Client: The target is a bacterial DUF86 domain-containing protein: MSNEELESFEALTGRFARLSDIIIQKVLRYFDVLDLEDTGTVRDRINRAEKKGVIETAEDFIQIRLLRNEIAHEYKSDTIYAIFESVLELTPILLKSIEKIISYSTRYTDPI

The starting nanobody, numbered sequentially like the target, is: QVQLQESGGGSVQAGGSLRLSCVASGSKNSIAFSDWYRQAPGKQRELVAGIDDDGSIDYGDFVKGRFTISRDNAKNTVYLQMDSLKPEDTAVYYCAALTKRSPGKYKRYWGHGTQVTVSS

Consultant: All structures and outcomes here are model predictions, not experimental measurements.

Client: Where does the P103K variant land relative to the starting design?

Consultant: Below it in predicted binding. P103, in the binder's CDR3 loop, rests against the target's T79. With lysine there is no reliable pose, perhaps because proline's rigid ring helps shape the loop. The start remains the incumbent.

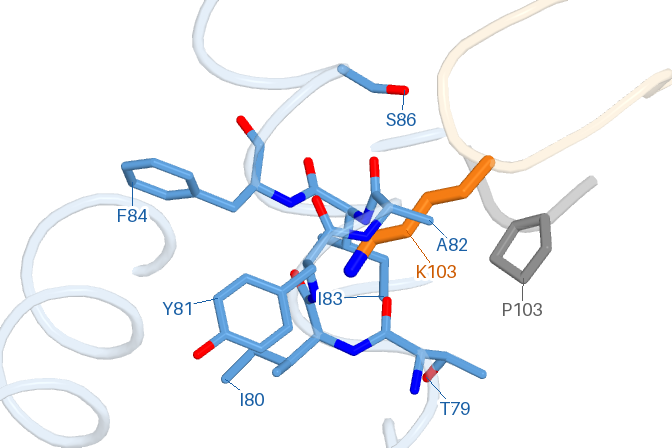
P103K laid onto the earlier pose near target T79 and I83, with the old side chain gray, the new one orange and target residues blue. Throughout, dashed lines are the polar contacts of just the one model drawn; the description keeps to bonds found in a majority of the models.

Client: How does G104K/Y106M change binding?

Consultant: It erodes predicted binding. In CDR3, G104 hydrogen-bonds through its backbone to target E70 and S86, while Y106 lies against target Q63 and L66 and hydrogen-bonds to E70. Lysine adds bulk and methionine lacks the ring and hydroxyl, but the pose is too uncertain to blame either.

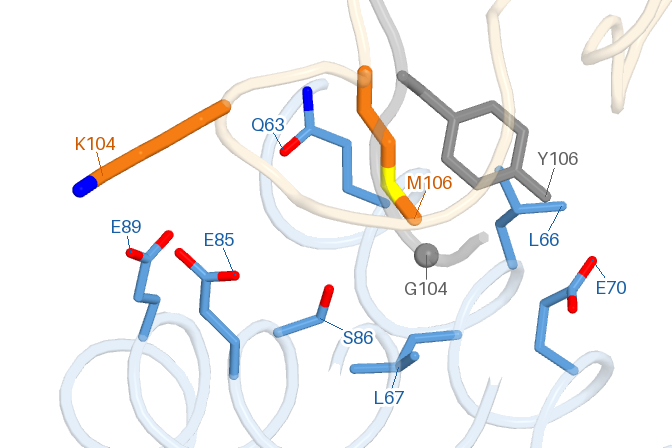
G104K/Y106M near target L66, E70 and S86.

Client: Does K105F/Y106F strengthen the binder's hold?

Consultant: No, it is predicted to weaken, with no dependable pose. The incumbent's K105, also in CDR3, forms a salt bridge with target E89. Phenylalanine offers neither that charge nor Y106's hydroxyl for target E70, so either loss could matter.

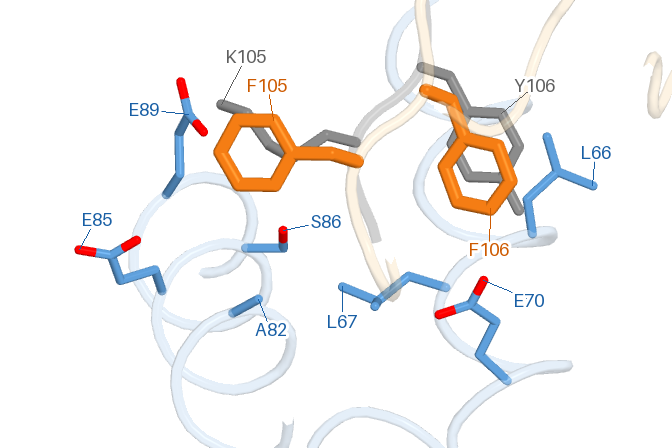
K105F/Y106F near target L66, E70 and E89.

Client: Where does F33L/R108V land?

Consultant: Below the incumbent, by prediction. F33 in CDR1 presses against target R43 and I62. R108 in CDR3 pairs with target E59, though it sits near the like-charged R43. The mutations remove an aromatic face and a charge together, and the resulting placement is unclear.

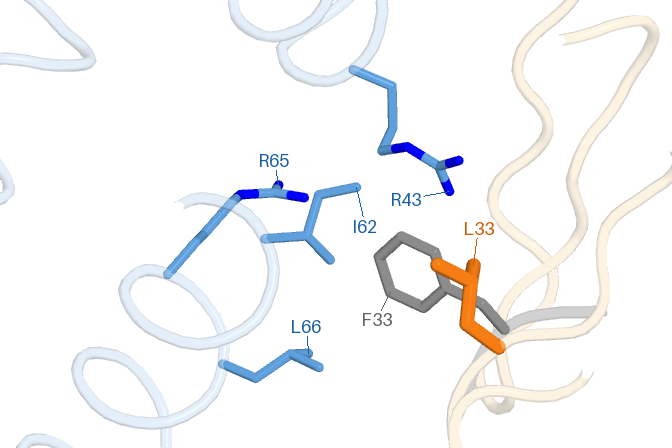
F33L near target R43 and I62.

Client: What does G50N/K105R do to binding?

Consultant: It lowers modelled binding and leaves the pose unsettled. G50 in CDR2 only grazes target R43, and asparagine may crowd that spot. Arginine keeps the charge K105 offers target E89 but changes its shape. The effects can't be separated.

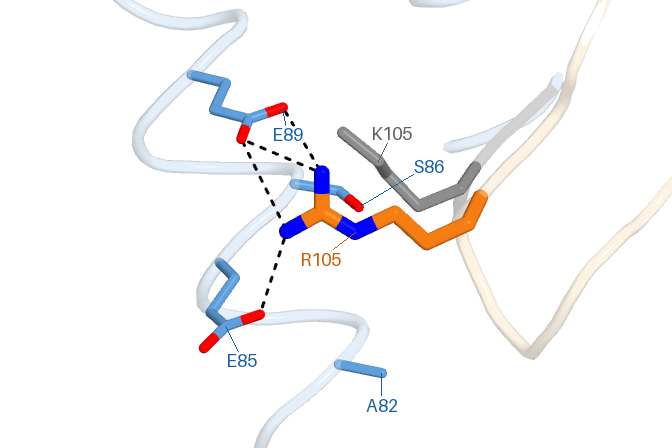
K105R near target E85 and E89.

Client: Does F33Y/R108G tighten the hold?

Consultant: No, predicted binding gets weaker, and no clear pose emerges. Tyrosine adds a polar hydroxyl to the ring that meets target R43 and I62. Glycine gives up the salt bridge to target E59 and may loosen CDR3.

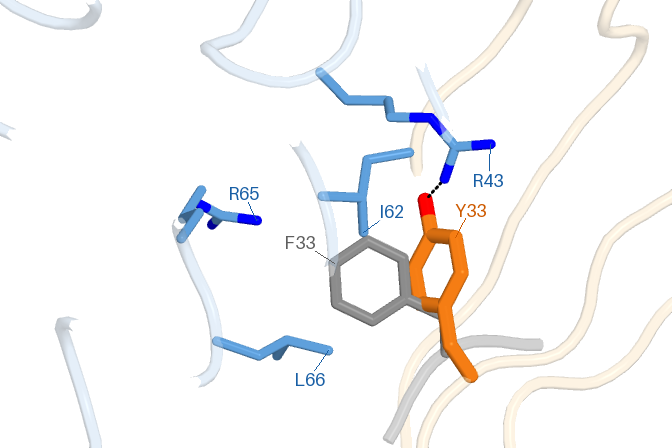
F33Y near target R43 and I62.

Client: How does G104I compare with the incumbent?

Consultant: It falls below in the predictions, without a trustworthy pose. This mutation comes alone, so position 104 itself is sensitive. Having no side chain probably lets glycine bring its backbone close to target E70 and S86, which branched isoleucine would hinder.

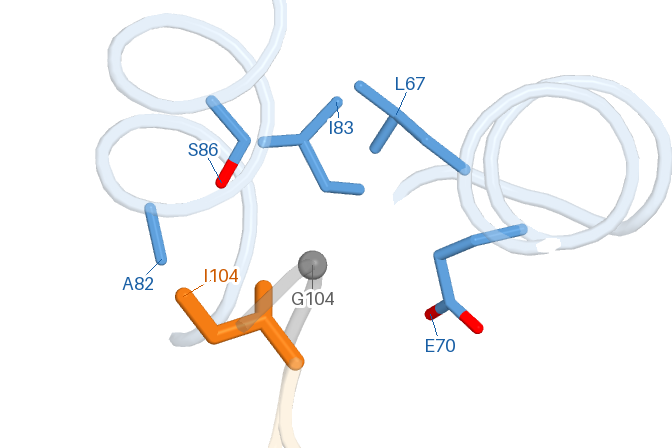
G104I near target E70, I83 and S86.

Client: What is the effect of K105R/Y106D?

Consultant: Computed binding erodes, and the placement is doubtful. Arginine could in principle still pair with target E89. Aspartate, however, removes the ring lying on target Q63 and L66 and brings negative charge toward E70, a plausible but unisolated cause.

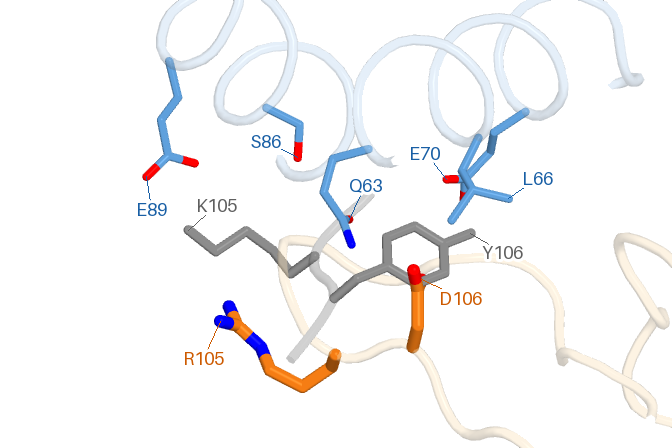
K105R/Y106D near target L66, E70 and E89.

Client: Does I57T improve the grip?

Consultant: No, it is expected to weaken, and no firm pose appears. I57 in CDR2 only brushes target T41, so its contacts don't explain the result. The start is still the incumbent.

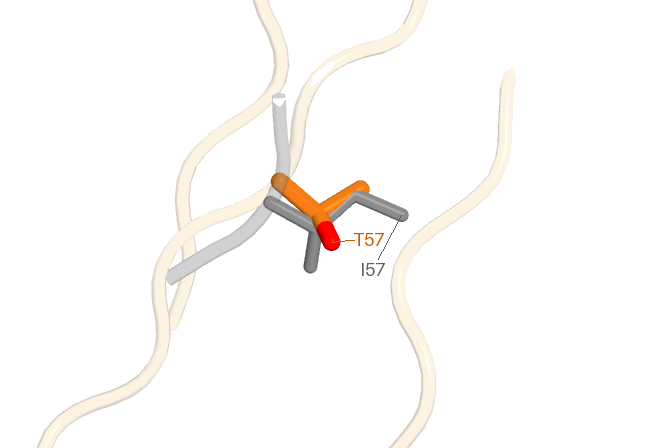
I57T, with no target residue close enough to draw.

Client: Where does A32Y/K100R land?

Consultant: Above the incumbent in predicted binding, so it takes over. A32 in CDR1 has no lasting contact, whereas tyrosine reaches the target's hydrophobic L66. In CDR3, K100 forms a salt bridge with target E70. Arginine, with its broader charged tip, keeps that bridge, lies against E70 and also pairs with E74. The binder's Y106 gains hydrogen bonds to the backbone of target L66 and L67. Either mutation, or both, could be responsible.

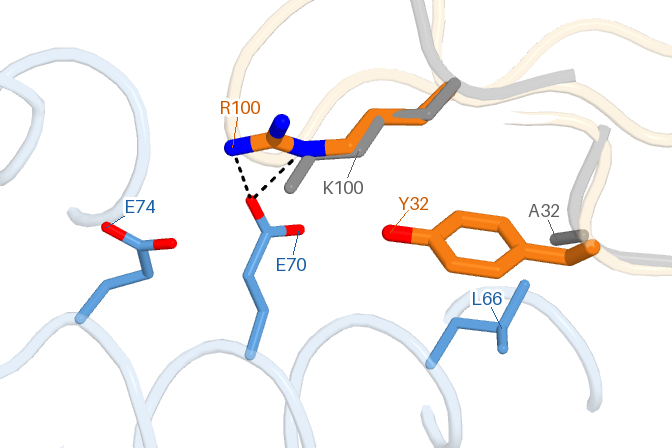
A32Y/K100R near target L66, E70 and E74.

Client: How does Y106R affect binding?

Consultant: It erodes predicted binding sharply, and the pose becomes unreliable. Y106 now covers target Q63, L66 and L67 while hydrogen-bonding to E70 and the leucines' backbone. Arginine's charge might seem to suit E70, but the site apparently favors tyrosine's combination of ring and hydroxyl.

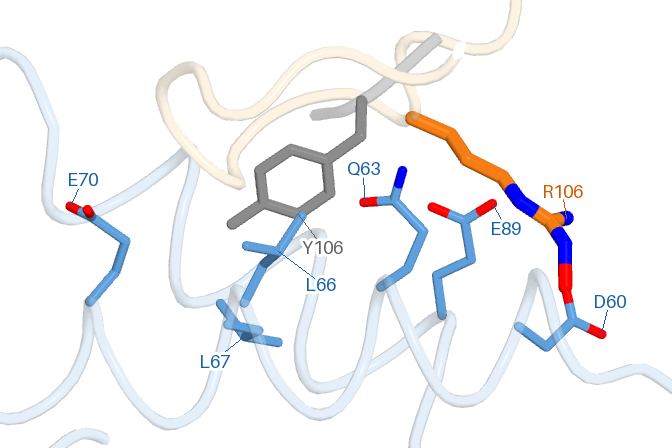
Y106R near target Q63, L66, L67 and E70.

Client: Does Y32Q/D35E strengthen the hold?

Consultant: No, modelled binding gets far weaker, with no convincing pose. Glutamine removes the ring on target L66. D35 in CDR1 forms a salt bridge with target R43, and glutamate keeps the charge but may be too long. Neither change is tested alone.

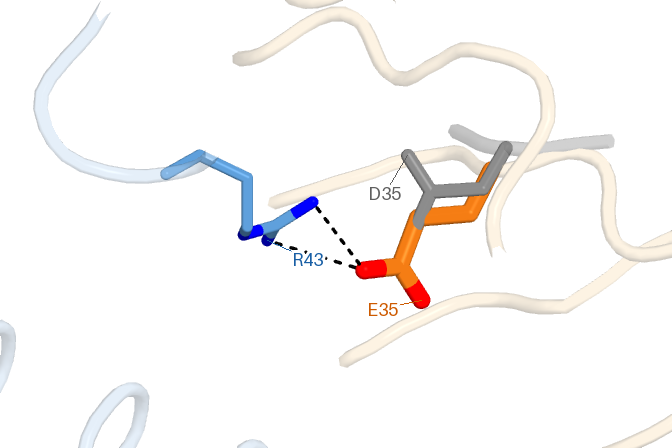
D35E beside target R43.

Client: Where does G104K/R108K fall?

Consultant: Far below the incumbent in predicted binding, with its position unresolved. Lysine at 108 retains the charge facing target E59, while lysine at 104 adds bulk where the backbone meets target E70 and S86. G104I makes the latter suspect, though both may contribute.

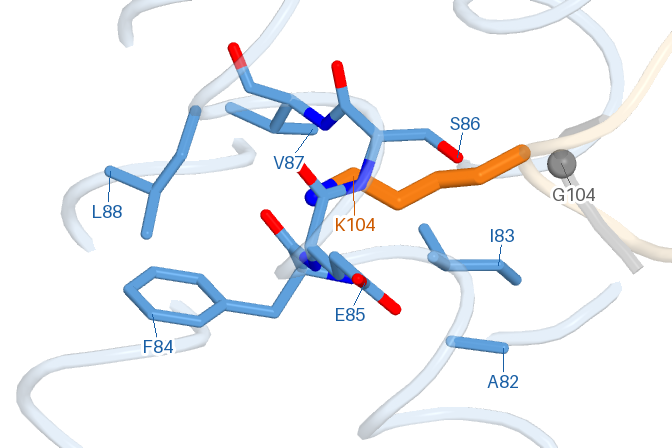
G104K laid onto the earlier pose near target A82, I83 and S86.

Client: What does R100T do?

Consultant: It cuts predicted binding steeply and yields no credible pose. Short, neutral threonine can't reproduce arginine's salt bridges to target E70 and E74, suggesting that this acidic patch needs a long, positive partner.

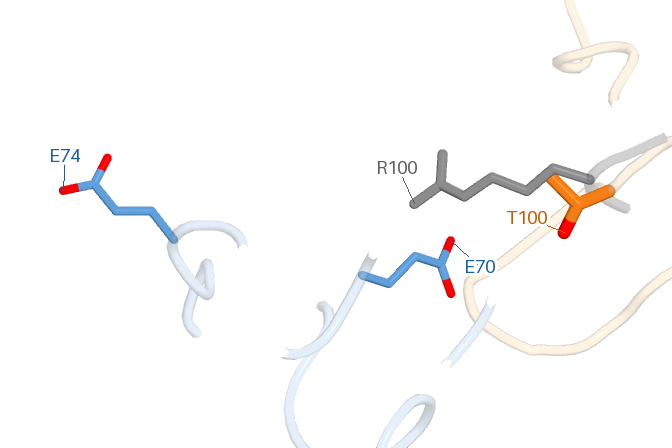
R100T near target E70 and E74.

Client: Does D58S strengthen the binder's hold?

Consultant: Yes, it strengthens predicted binding and becomes the incumbent. D58 in CDR2 hydrogen-bonds to target T41 and touches T41 and R43, but lies near the negative D44. Serine hydrogen-bonds to both T41 and D44, likely turning repulsion into attraction. The binder's D52 also gains salt bridges to target R43 and R65, although Y106 loses its bond to the backbone of target L67.

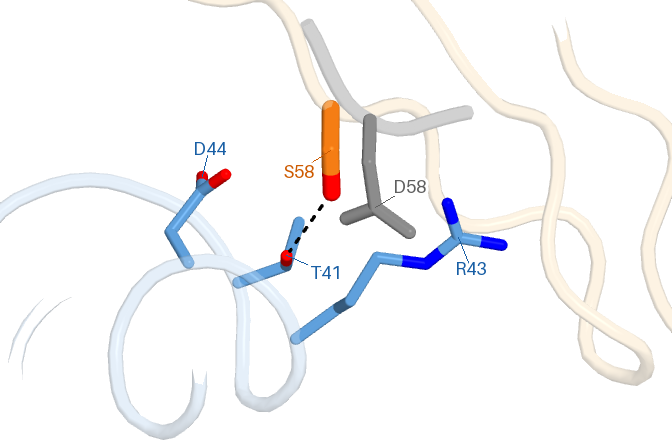
D58S near target T41, R43 and D44.

Client: Where does I57L/T99A land?

Consultant: Above the incumbent, by prediction, and it is carried forward. Leucine skims target T41 just as isoleucine does, and position 99 in CDR3 has no stable contact either way. Elsewhere, the binder's L98 settles on target L66, D53 replaces D52 as the partner of target R65, and Y106 regains its bond to target L67. The loops may be shifting, but neither mutation can be credited alone.

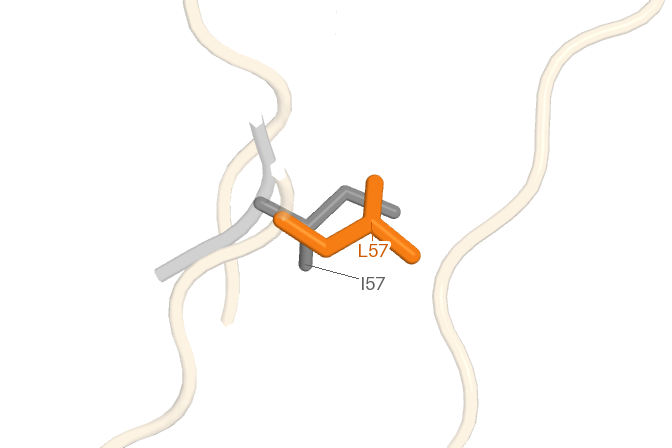
I57L, with no target residue near enough to show.

Client: How does K28T/N29S change binding?

Consultant: It leaves computed binding about as is. Neither CDR1 position contacts the target consistently, before or after, which fits the outcome. The incumbent stays.

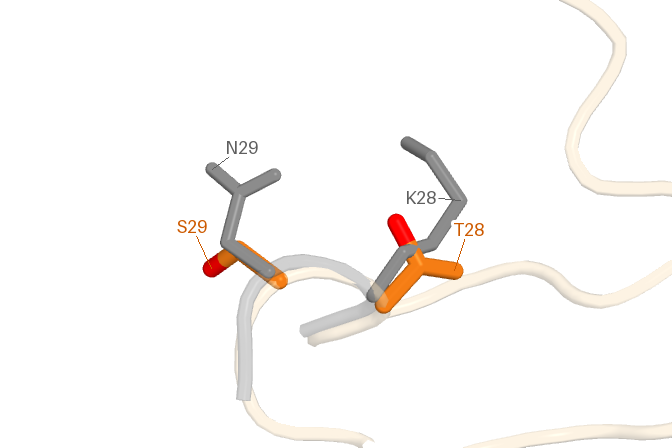
K28T/N29S, with no target residue within drawing distance.

Client: Does G104H strengthen the hold?

Consultant: No, predicted binding gets much weaker. Histidine hydrogen-bonds to target E70 and nestles against E70, A82 and I83, and the binder's Y106 adds contacts with target Q63 and E70. But glycine's backbone bonds to E70 and S86 disappear, as does the packing of binder L98, R100 and P103 on target L66, E70 and T79, respectively. The added bulk seems to displace the loop.

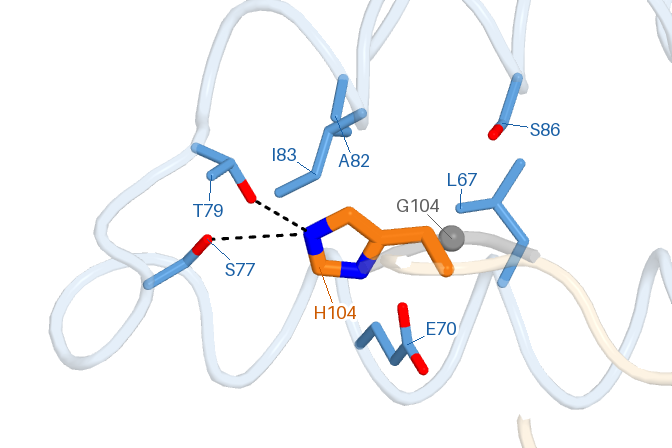
G104H near target E70, A82, I83 and S86.

Client: Which design is best overall?

Consultant: The one carrying A32Y/I57L/D58S/T99A/K100R, which has a confidently modelled interface and far better predicted binding than the start: QVQLQESGGGSVQAGGSLRLSCVASGSKNSIYFSDWYRQAPGKQRELVAGIDDDGSLSYGDFVKGRFTISRDNAKNTVYLQMDSLKPEDTAVYYCAALARRSPGKYKRYWGHGTQVTVSS

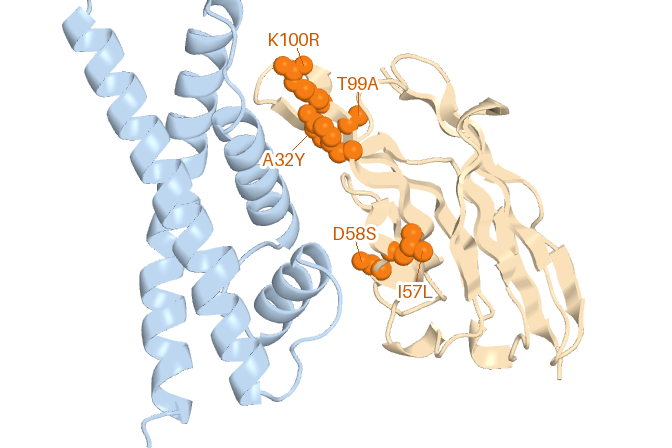
The final complex, with the target pale blue, the binder pale orange and side chains that differ from the start as orange spheres.

Client: What does this target want from a binder?

Consultant: The predictions favor hydrophobic cover for target L66, supplied by binder Y32, F33, L98 and Y106, with Y106 also hydrogen-bonding to target E70 and the nearby backbone. They favor positive side chains at binder 100, 105 and 108, facing target E70, E89 and E59, and aspartates at binder 35, 52 and 53, facing target R43 and R65. Binder 58 does better with small, neutral serine, which bonds to target T41 and D44. CDR3 appears to need proline at 103 and glycine at 104.

The predictions argue against adding a side chain at binder 104, replacing Y106, putting a short, neutral residue at 100, or placing negative charge beside target D44. Even peripheral positions need care, since binder 57 tolerates leucine in the best design but fares poorly as threonine in the starting one.